Side-chain changes in a minibinder against a bacterial cyclic nucleotide-binding domain protein

The target was a bacterial cyclic nucleotide-binding domain-containing protein, possibly a single domain of it.

Target sequence: MIEKYYLFSLLDPEESALIEKRLFLKAYETGTMIFEEGEAADAFYIIQKGDVEIFRYIREKPRQTVMDLKAGDFFGEVGIIDSKGRFANAKAKTDVEVLVLLKSDFERILGEHELIRYKVYRSFITEMVTRLRRSDETFQKFFQDVLHRDQ

The binder was a helical minibinder of 93 residues.

Starting sequence: RRERIIRMLARIQELYREFRRAASNGDLSLEEALKFLAKFQRLVEDLKLEIPEYRDDDDDDDDDDEISEAAEFARQFSSQFLELVDEFLEEHQ

The site followed a helical stretch of the target, where Tyr121, Ile125, Met128, Val129, Leu132, Phe139 and Phe143 offered a largely nonpolar surface interspersed with Arg133, Ser135 and Asp136. It also took in the target's Val78 to Phe87 segment and a loop carrying Arg56, Ile58 and Arg59. The binder met it mainly with helices 2 and 3.

All structures and binding outcomes described here were computed predictions, not measurements. Each mutant was made from, and compared with, the best binder so far, called the parent sequence.

1. The first mutant changed glutamate 31 to leucine and leucine 37 to phenylalanine in helix 2. Glu31 had touched target Tyr121, and Leu37 had rested on target Ile125, Met128 and Val129. Predicted affinity decreased sharply, and the starting sequence was kept. Leu31 still met Tyr121, but Phe37 lost Met128. The ring may have fitted poorly there, although its effect was not isolated.

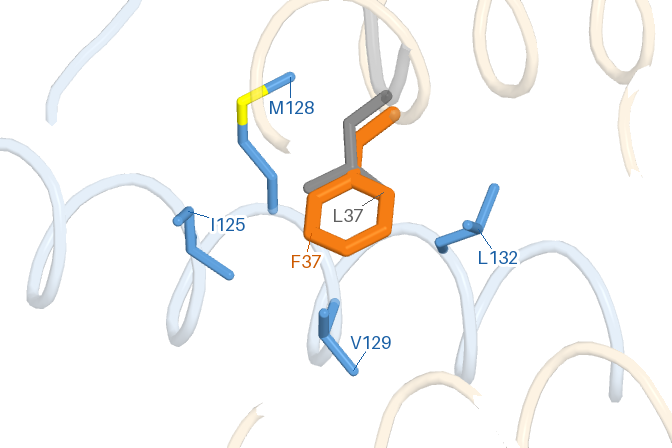
Leucine 37 to phenylalanine, with the old side chain in gray, the new one in orange, and target Ile125, Met128, Val129 and Leu132 in blue. Throughout, dashed lines are the polar contacts of just the one model drawn; the discussion ignores those that don't recur across predictions.

2. Leucine 30 to isoleucine was paired with proline 52 to isoleucine, toward opposite ends of helix 2. Leu30 had touched target Tyr118, Tyr121 and Ile125, while Pro52 had no consistent partner. Predicted affinity increased, and this mutant became the parent sequence. Ile30 added target Arg122, and Ile52 reached target Ile58, Gln64 and Phe142. Replacing proline plausibly steadied the helix while adding nonpolar contact, but either change could have contributed.

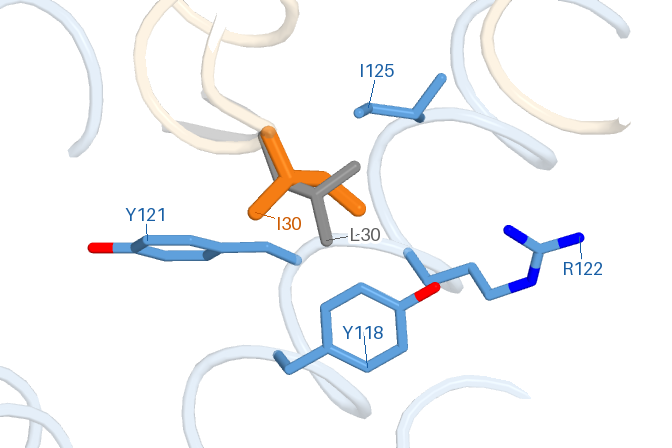
Leucine 30 to isoleucine, with target Tyr118, Tyr121, Arg122 and Ile125.

3. This mutant carried glutamate 45 to aspartate in helix 2 and serine 78 to aspartate in helix 3. Glu45 had lain against target Phe87 and hydrogen-bonded to target Ser135, while Ser78 had grazed target Asp136. A large decrease in predicted affinity followed. The shorter Asp45 lost the hydrogen bond, and Asp78 put a negative charge beside Asp136. Both effects were probably unfavorable.

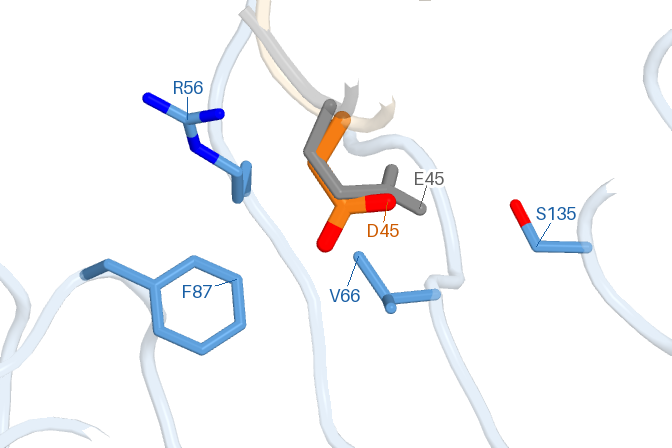
Glutamate 45 to aspartate, with target Arg56, Val66, Phe87 and Ser135.

4. Glutamate 45 to glutamine was combined with leucine 82 to phenylalanine. Glu45 had contacted target Phe87 and Ser135, and Leu82, in helix 3, had covered target Val129, Leu132 and Arg133. Predicted affinity decreased. Both new residues kept those partners and added others, but binder Leu37, Phe40 and Lys48 lost contacts with target Met128, Leu132 and Ser135, respectively. The larger ring may have displaced neighboring side chains, though the lost charge could also have mattered.

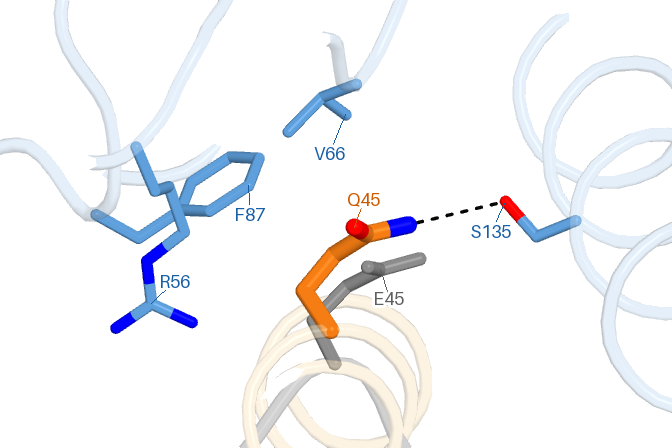
Glutamate 45 to glutamine, with target Arg56, Val66, Phe87 and Ser135.

5. The next changes were isoleucine 30 to leucine and glutamate 31 to tyrosine. Both old residues had touched target Tyr121, with Ile30 also meeting target Tyr118, Arg122 and Ile125. Predicted affinity was essentially unchanged, so the parent sequence stayed. Leu30 gave up Arg122, while Tyr31 hydrogen-bonded to the backbone of target Ile81. Either the effects offset each other or neither mattered much.

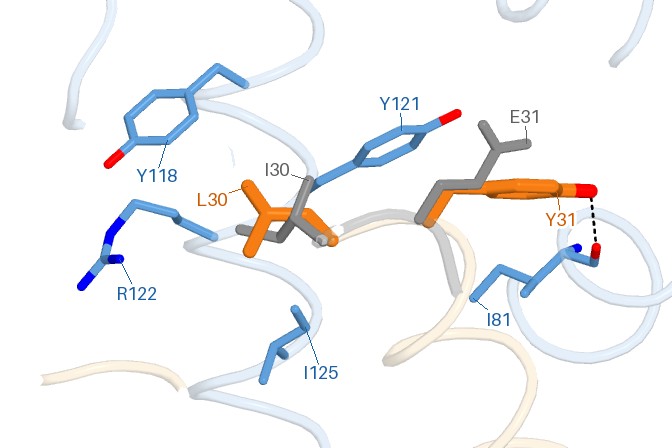
Isoleucine 30 to leucine and glutamate 31 to tyrosine, with target Ile81, Tyr121 and Arg122.

6. Isoleucine 51 to valine in helix 2 came with glutamine 93 to isoleucine at the C-terminus. Ile51 had leaned on target Phe139, and Gln93 had only brushed target Tyr118 and Arg122. The pair decreased predicted affinity. Val51 traded Phe139 for target Phe142 and Phe143, and Ile93 settled against Arg122. Valine may have filled the aromatic patch less well, or the chain end may have disfavored a nonpolar residue.

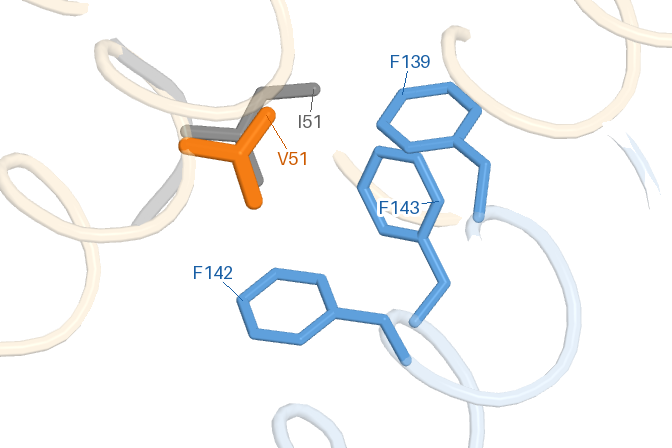
Isoleucine 51 to valine, with target Phe139, Phe142 and Phe143.

7. This mutant changed lysine 48 to histidine in helix 2 and alanine 71 to tyrosine in helix 3. Both had touched target Phe139, with Lys48 also hydrogen-bonding to target Ser135 and Ala71 meeting target Phe143. Predicted affinity held about level, and neither change was kept. His48 lost the hydrogen bond, and Tyr71 met the same phenylalanines as alanine. Its larger surface may have compensated for that loss.

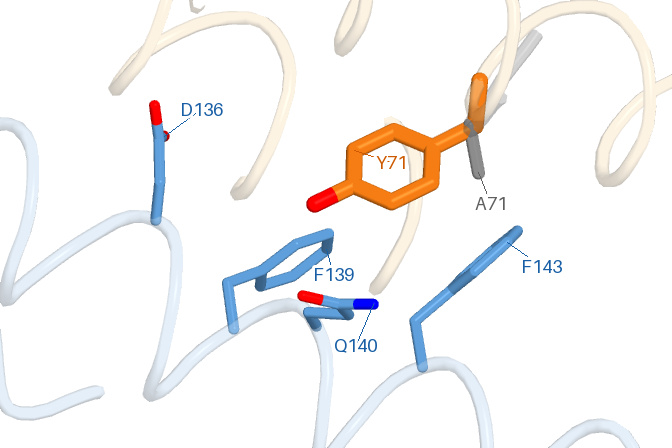
Alanine 71 to tyrosine, with target Asp136, Phe139, Gln140 and Phe143.

8. Leucine 49 to phenylalanine accompanied leucine 82 to isoleucine. From helix 2, Leu49 had contacted target Arg56, Ile58 and Gln64, while Leu82 had met target Val129, Leu132 and Arg133. Predicted affinity decreased. Phe49 retained only Ile58, and Ile82 lost Val129. Both replacements were still nonpolar, so a poorer match in shape was the likely cause.

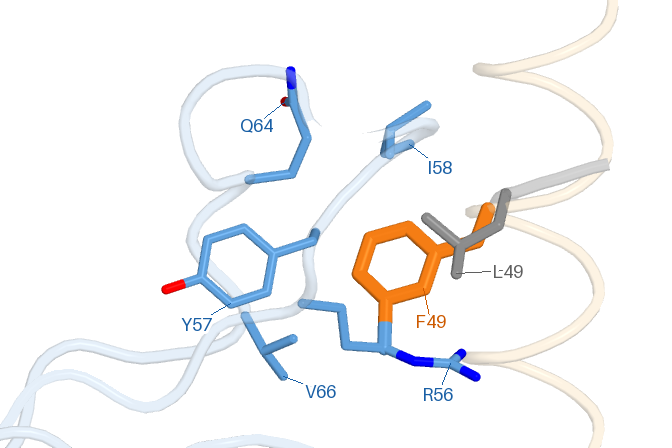
Leucine 49 to phenylalanine, with target Arg56, Ile58 and Gln64.

9. Helix 3 received arginine 75 to asparagine and leucine 89 to tyrosine. Arg75 had hydrogen-bonded to target Gln140, and Leu89 had lain against target Arg122 and Ile125. There was a steep decrease in predicted affinity. Asn75 touched Gln140 without the bond. Tyr89 gained a hydrogen bond to target Thr126, but both it and binder His92 lost backbone bonds to Arg122, suggesting that the ring disturbed the end of the helix.

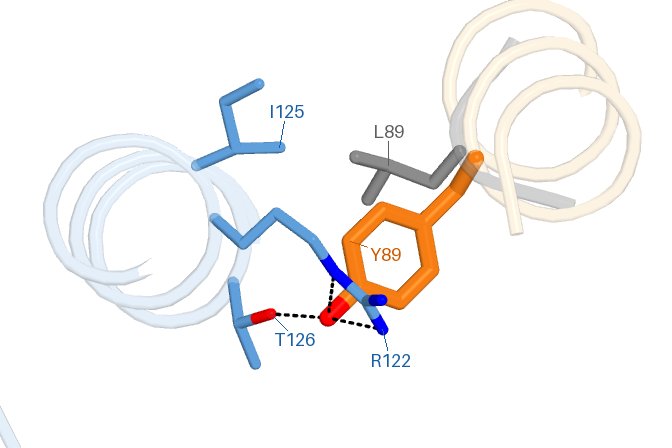
Leucine 89 to tyrosine, with target Arg122, Ile125 and Thr126.

10. Leucine 37 to tryptophan was made alone, at the position facing target Ile125, Met128 and Val129. Predicted affinity decreased greatly. Trp37 kept Met128 and reached target Leu132 but lost Ile125 and Val129, while binder Leu89 no longer packed against target Arg122. The indole was probably too bulky to sit where leucine had.

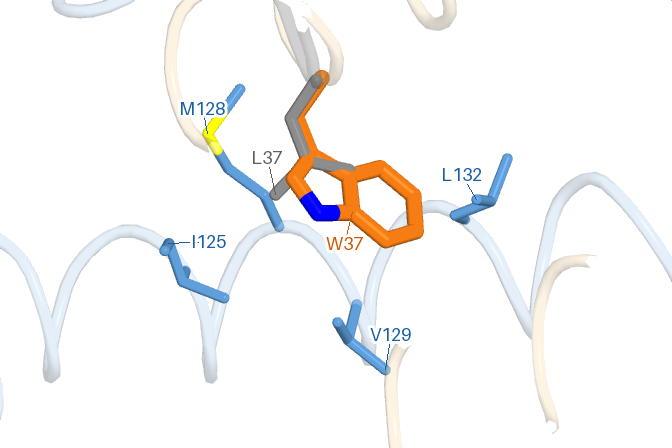
Leucine 37 to tryptophan, with target Ile125, Met128, Val129 and Leu132.

11. Leucine 37 to alanine altered the same contact with target Ile125, Met128 and Val129. Predicted affinity decreased, though less than with tryptophan. Ala37 scarcely reached the target and presumably left a gap. Together with the aromatic mutants, this pointed to a preference for a medium-sized aliphatic side chain.

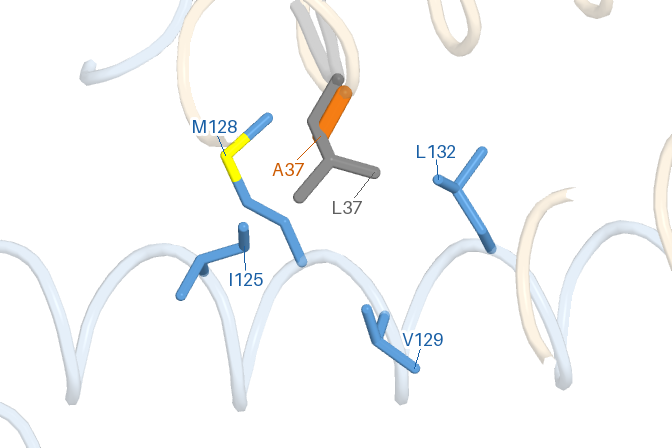
Leucine 37 to alanine, with target Ile125, Met128, Val129 and Leu132.

12. Arginine 42 to aspartate reversed a charge in helix 2. On the target, Arg42 had formed a salt bridge with Asp82, hydrogen-bonded to the Gly85 backbone and touched Val78, Lys84 and Phe87. Little happened to predicted affinity, and the parent sequence was retained. Asp42 exchanged those contacts for a salt bridge with Lys84. With both charges on offer, this part of the target could apparently accommodate either partner.

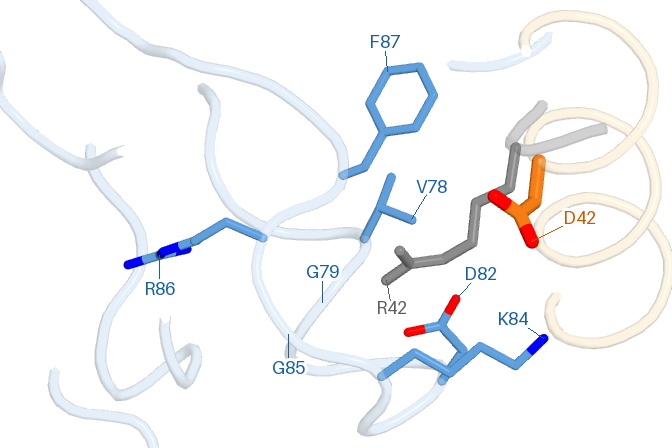
Arginine 42 to aspartate, with target Val78, Asp82, Lys84, Gly85 and Phe87.

13. Lysine 35 to leucine in helix 2 was joined by leucine 82 to arginine. Lys35 had skimmed target Ile81, and Leu82 had covered target Val129, Leu132 and Arg133. The result was a decrease in predicted affinity. Leu35 packed against target Ile81 and Asp82. Binder Arg82 formed a salt bridge with target Asp136 but lost Val129 and Leu132 and sat near the positive Arg133. Lost packing and repulsion probably outweighed the gains.

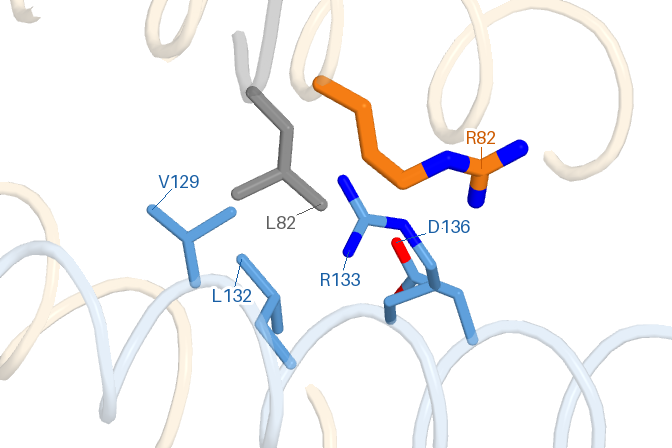
Leucine 82 to arginine, with target Val129, Leu132, Arg133 and Asp136.

14. Glutamine 93 to tryptophan replaced the terminal residue, which had made only glancing contact with target Tyr118 and Arg122. Predicted affinity decreased. Trp93 lay against Arg122, while binder Leu89 and His92 lost their backbone hydrogen bonds to it. The ring seemed to compete for an arginine that was already well engaged.

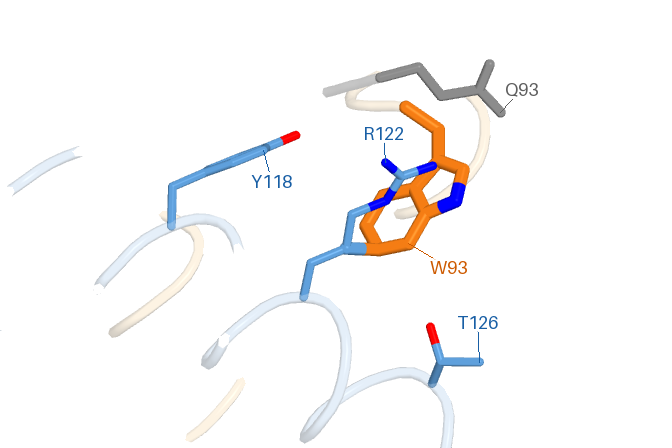
Glutamine 93 to tryptophan, with target Tyr118, Arg122 and Thr126.

15. This mutant combined isoleucine 30 to phenylalanine with alanine 33 to lysine, early in helix 2. Ile30 had contacted target Tyr118, Tyr121, Arg122 and Ile125, and Ala33 had just reached Ile125. Predicted affinity decreased by a wide margin. Phe30 lost Arg122, Lys33 pressed on Ile125, and binder Phe40 and Leu82 both lost target Leu132. The combined bulk may have shifted the binder on the target helix.

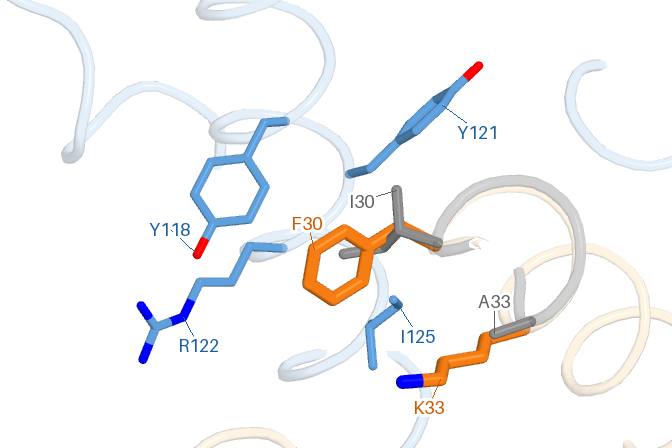
Isoleucine 30 to phenylalanine and alanine 33 to lysine, with target Tyr118, Tyr121, Arg122 and Ile125.

16. Leucine 34 to serine changed a helix 2 residue that had sat among target Ile81, Tyr121, Phe124 and Ile125. The change decreased predicted affinity. Ser34 kept Tyr121 and Ile125 but lost Ile81 and Phe124. A small polar side chain likely left this hydrophobic pocket underfilled.

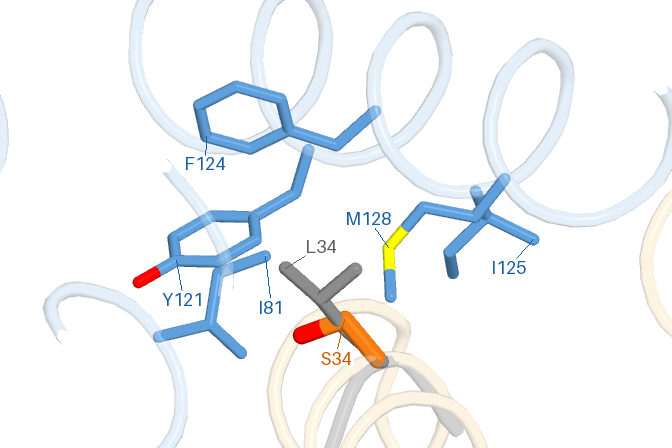
Leucine 34 to serine, with target Ile81, Tyr121, Phe124 and Ile125.

17. Arginine 75 to leucine replaced the helix 3 residue that had touched and hydrogen-bonded to target Gln140. Predicted affinity increased, and the change entered the parent sequence. Leu75 packed against target Asp136, Phe139 and Gln140, and binder Ile51 and Ile67 gained target Phe143. Broader packing around the phenylalanines was probably worth more than the hydrogen bond, which asparagine had lost without such a return.

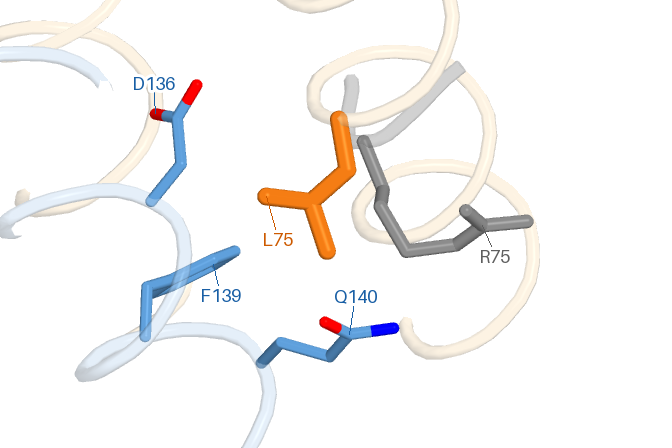
Arginine 75 to leucine, with target Asp136, Phe139 and Gln140.

The best design was mutant 17, carrying leucine 30 to isoleucine, proline 52 to isoleucine and arginine 75 to leucine. Its predicted affinity was far higher than that of the starting sequence, and its interface was modelled with confidence.

Final sequence: RRERIIRMLARIQELYREFRRAASNGDLSIEEALKFLAKFQRLVEDLKLEIIEYRDDDDDDDDDDEISEAAEFALQFSSQFLELVDEFLEEHQ

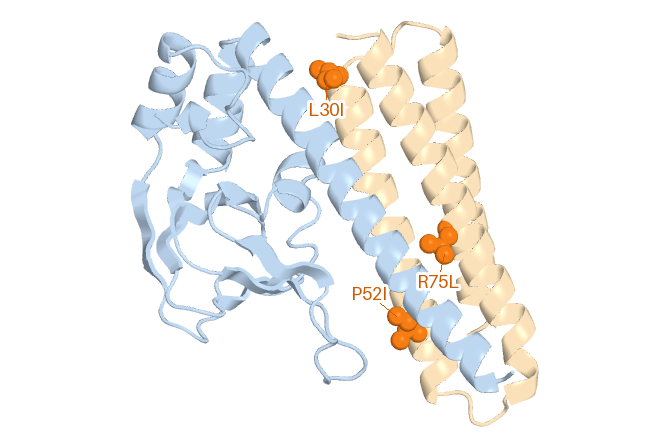
The final complex, with the target in pale blue, the binder in pale orange and side chains that differ from the start as orange spheres.

Overall, the predictions favored medium-sized aliphatic side chains along the target's helical surface. Single changes supported this most directly for binder Leu34 in the pocket by target Phe124, Leu37 over target Ile125 and Met128, and Leu75 beside target Phe139. Paired changes suggested the same, less firmly, for binder Ile30, Leu49, Ile51, Ile52, Leu82 and Leu89.

Among polar contacts, the favored design kept hydrogen bonds from binder Glu45 and Lys48 to target Ser135, and from its C-terminal backbone to target Arg122. Binder Asp46, Glu53 and Asp86 paired with target Arg56, Arg59 and Arg133, respectively, but were never varied. Binder position 42 accepted either charge.

The predictions argued against shrinking binder positions 34 or 37 and against tryptophan at 37 or 93. With the caution due to paired changes, they also disfavored aromatic rings at 30, 49, 82 and 89, and like charges beside target Arg133 or Asp136. A new contact seldom helped when it came at the expense of existing nonpolar packing.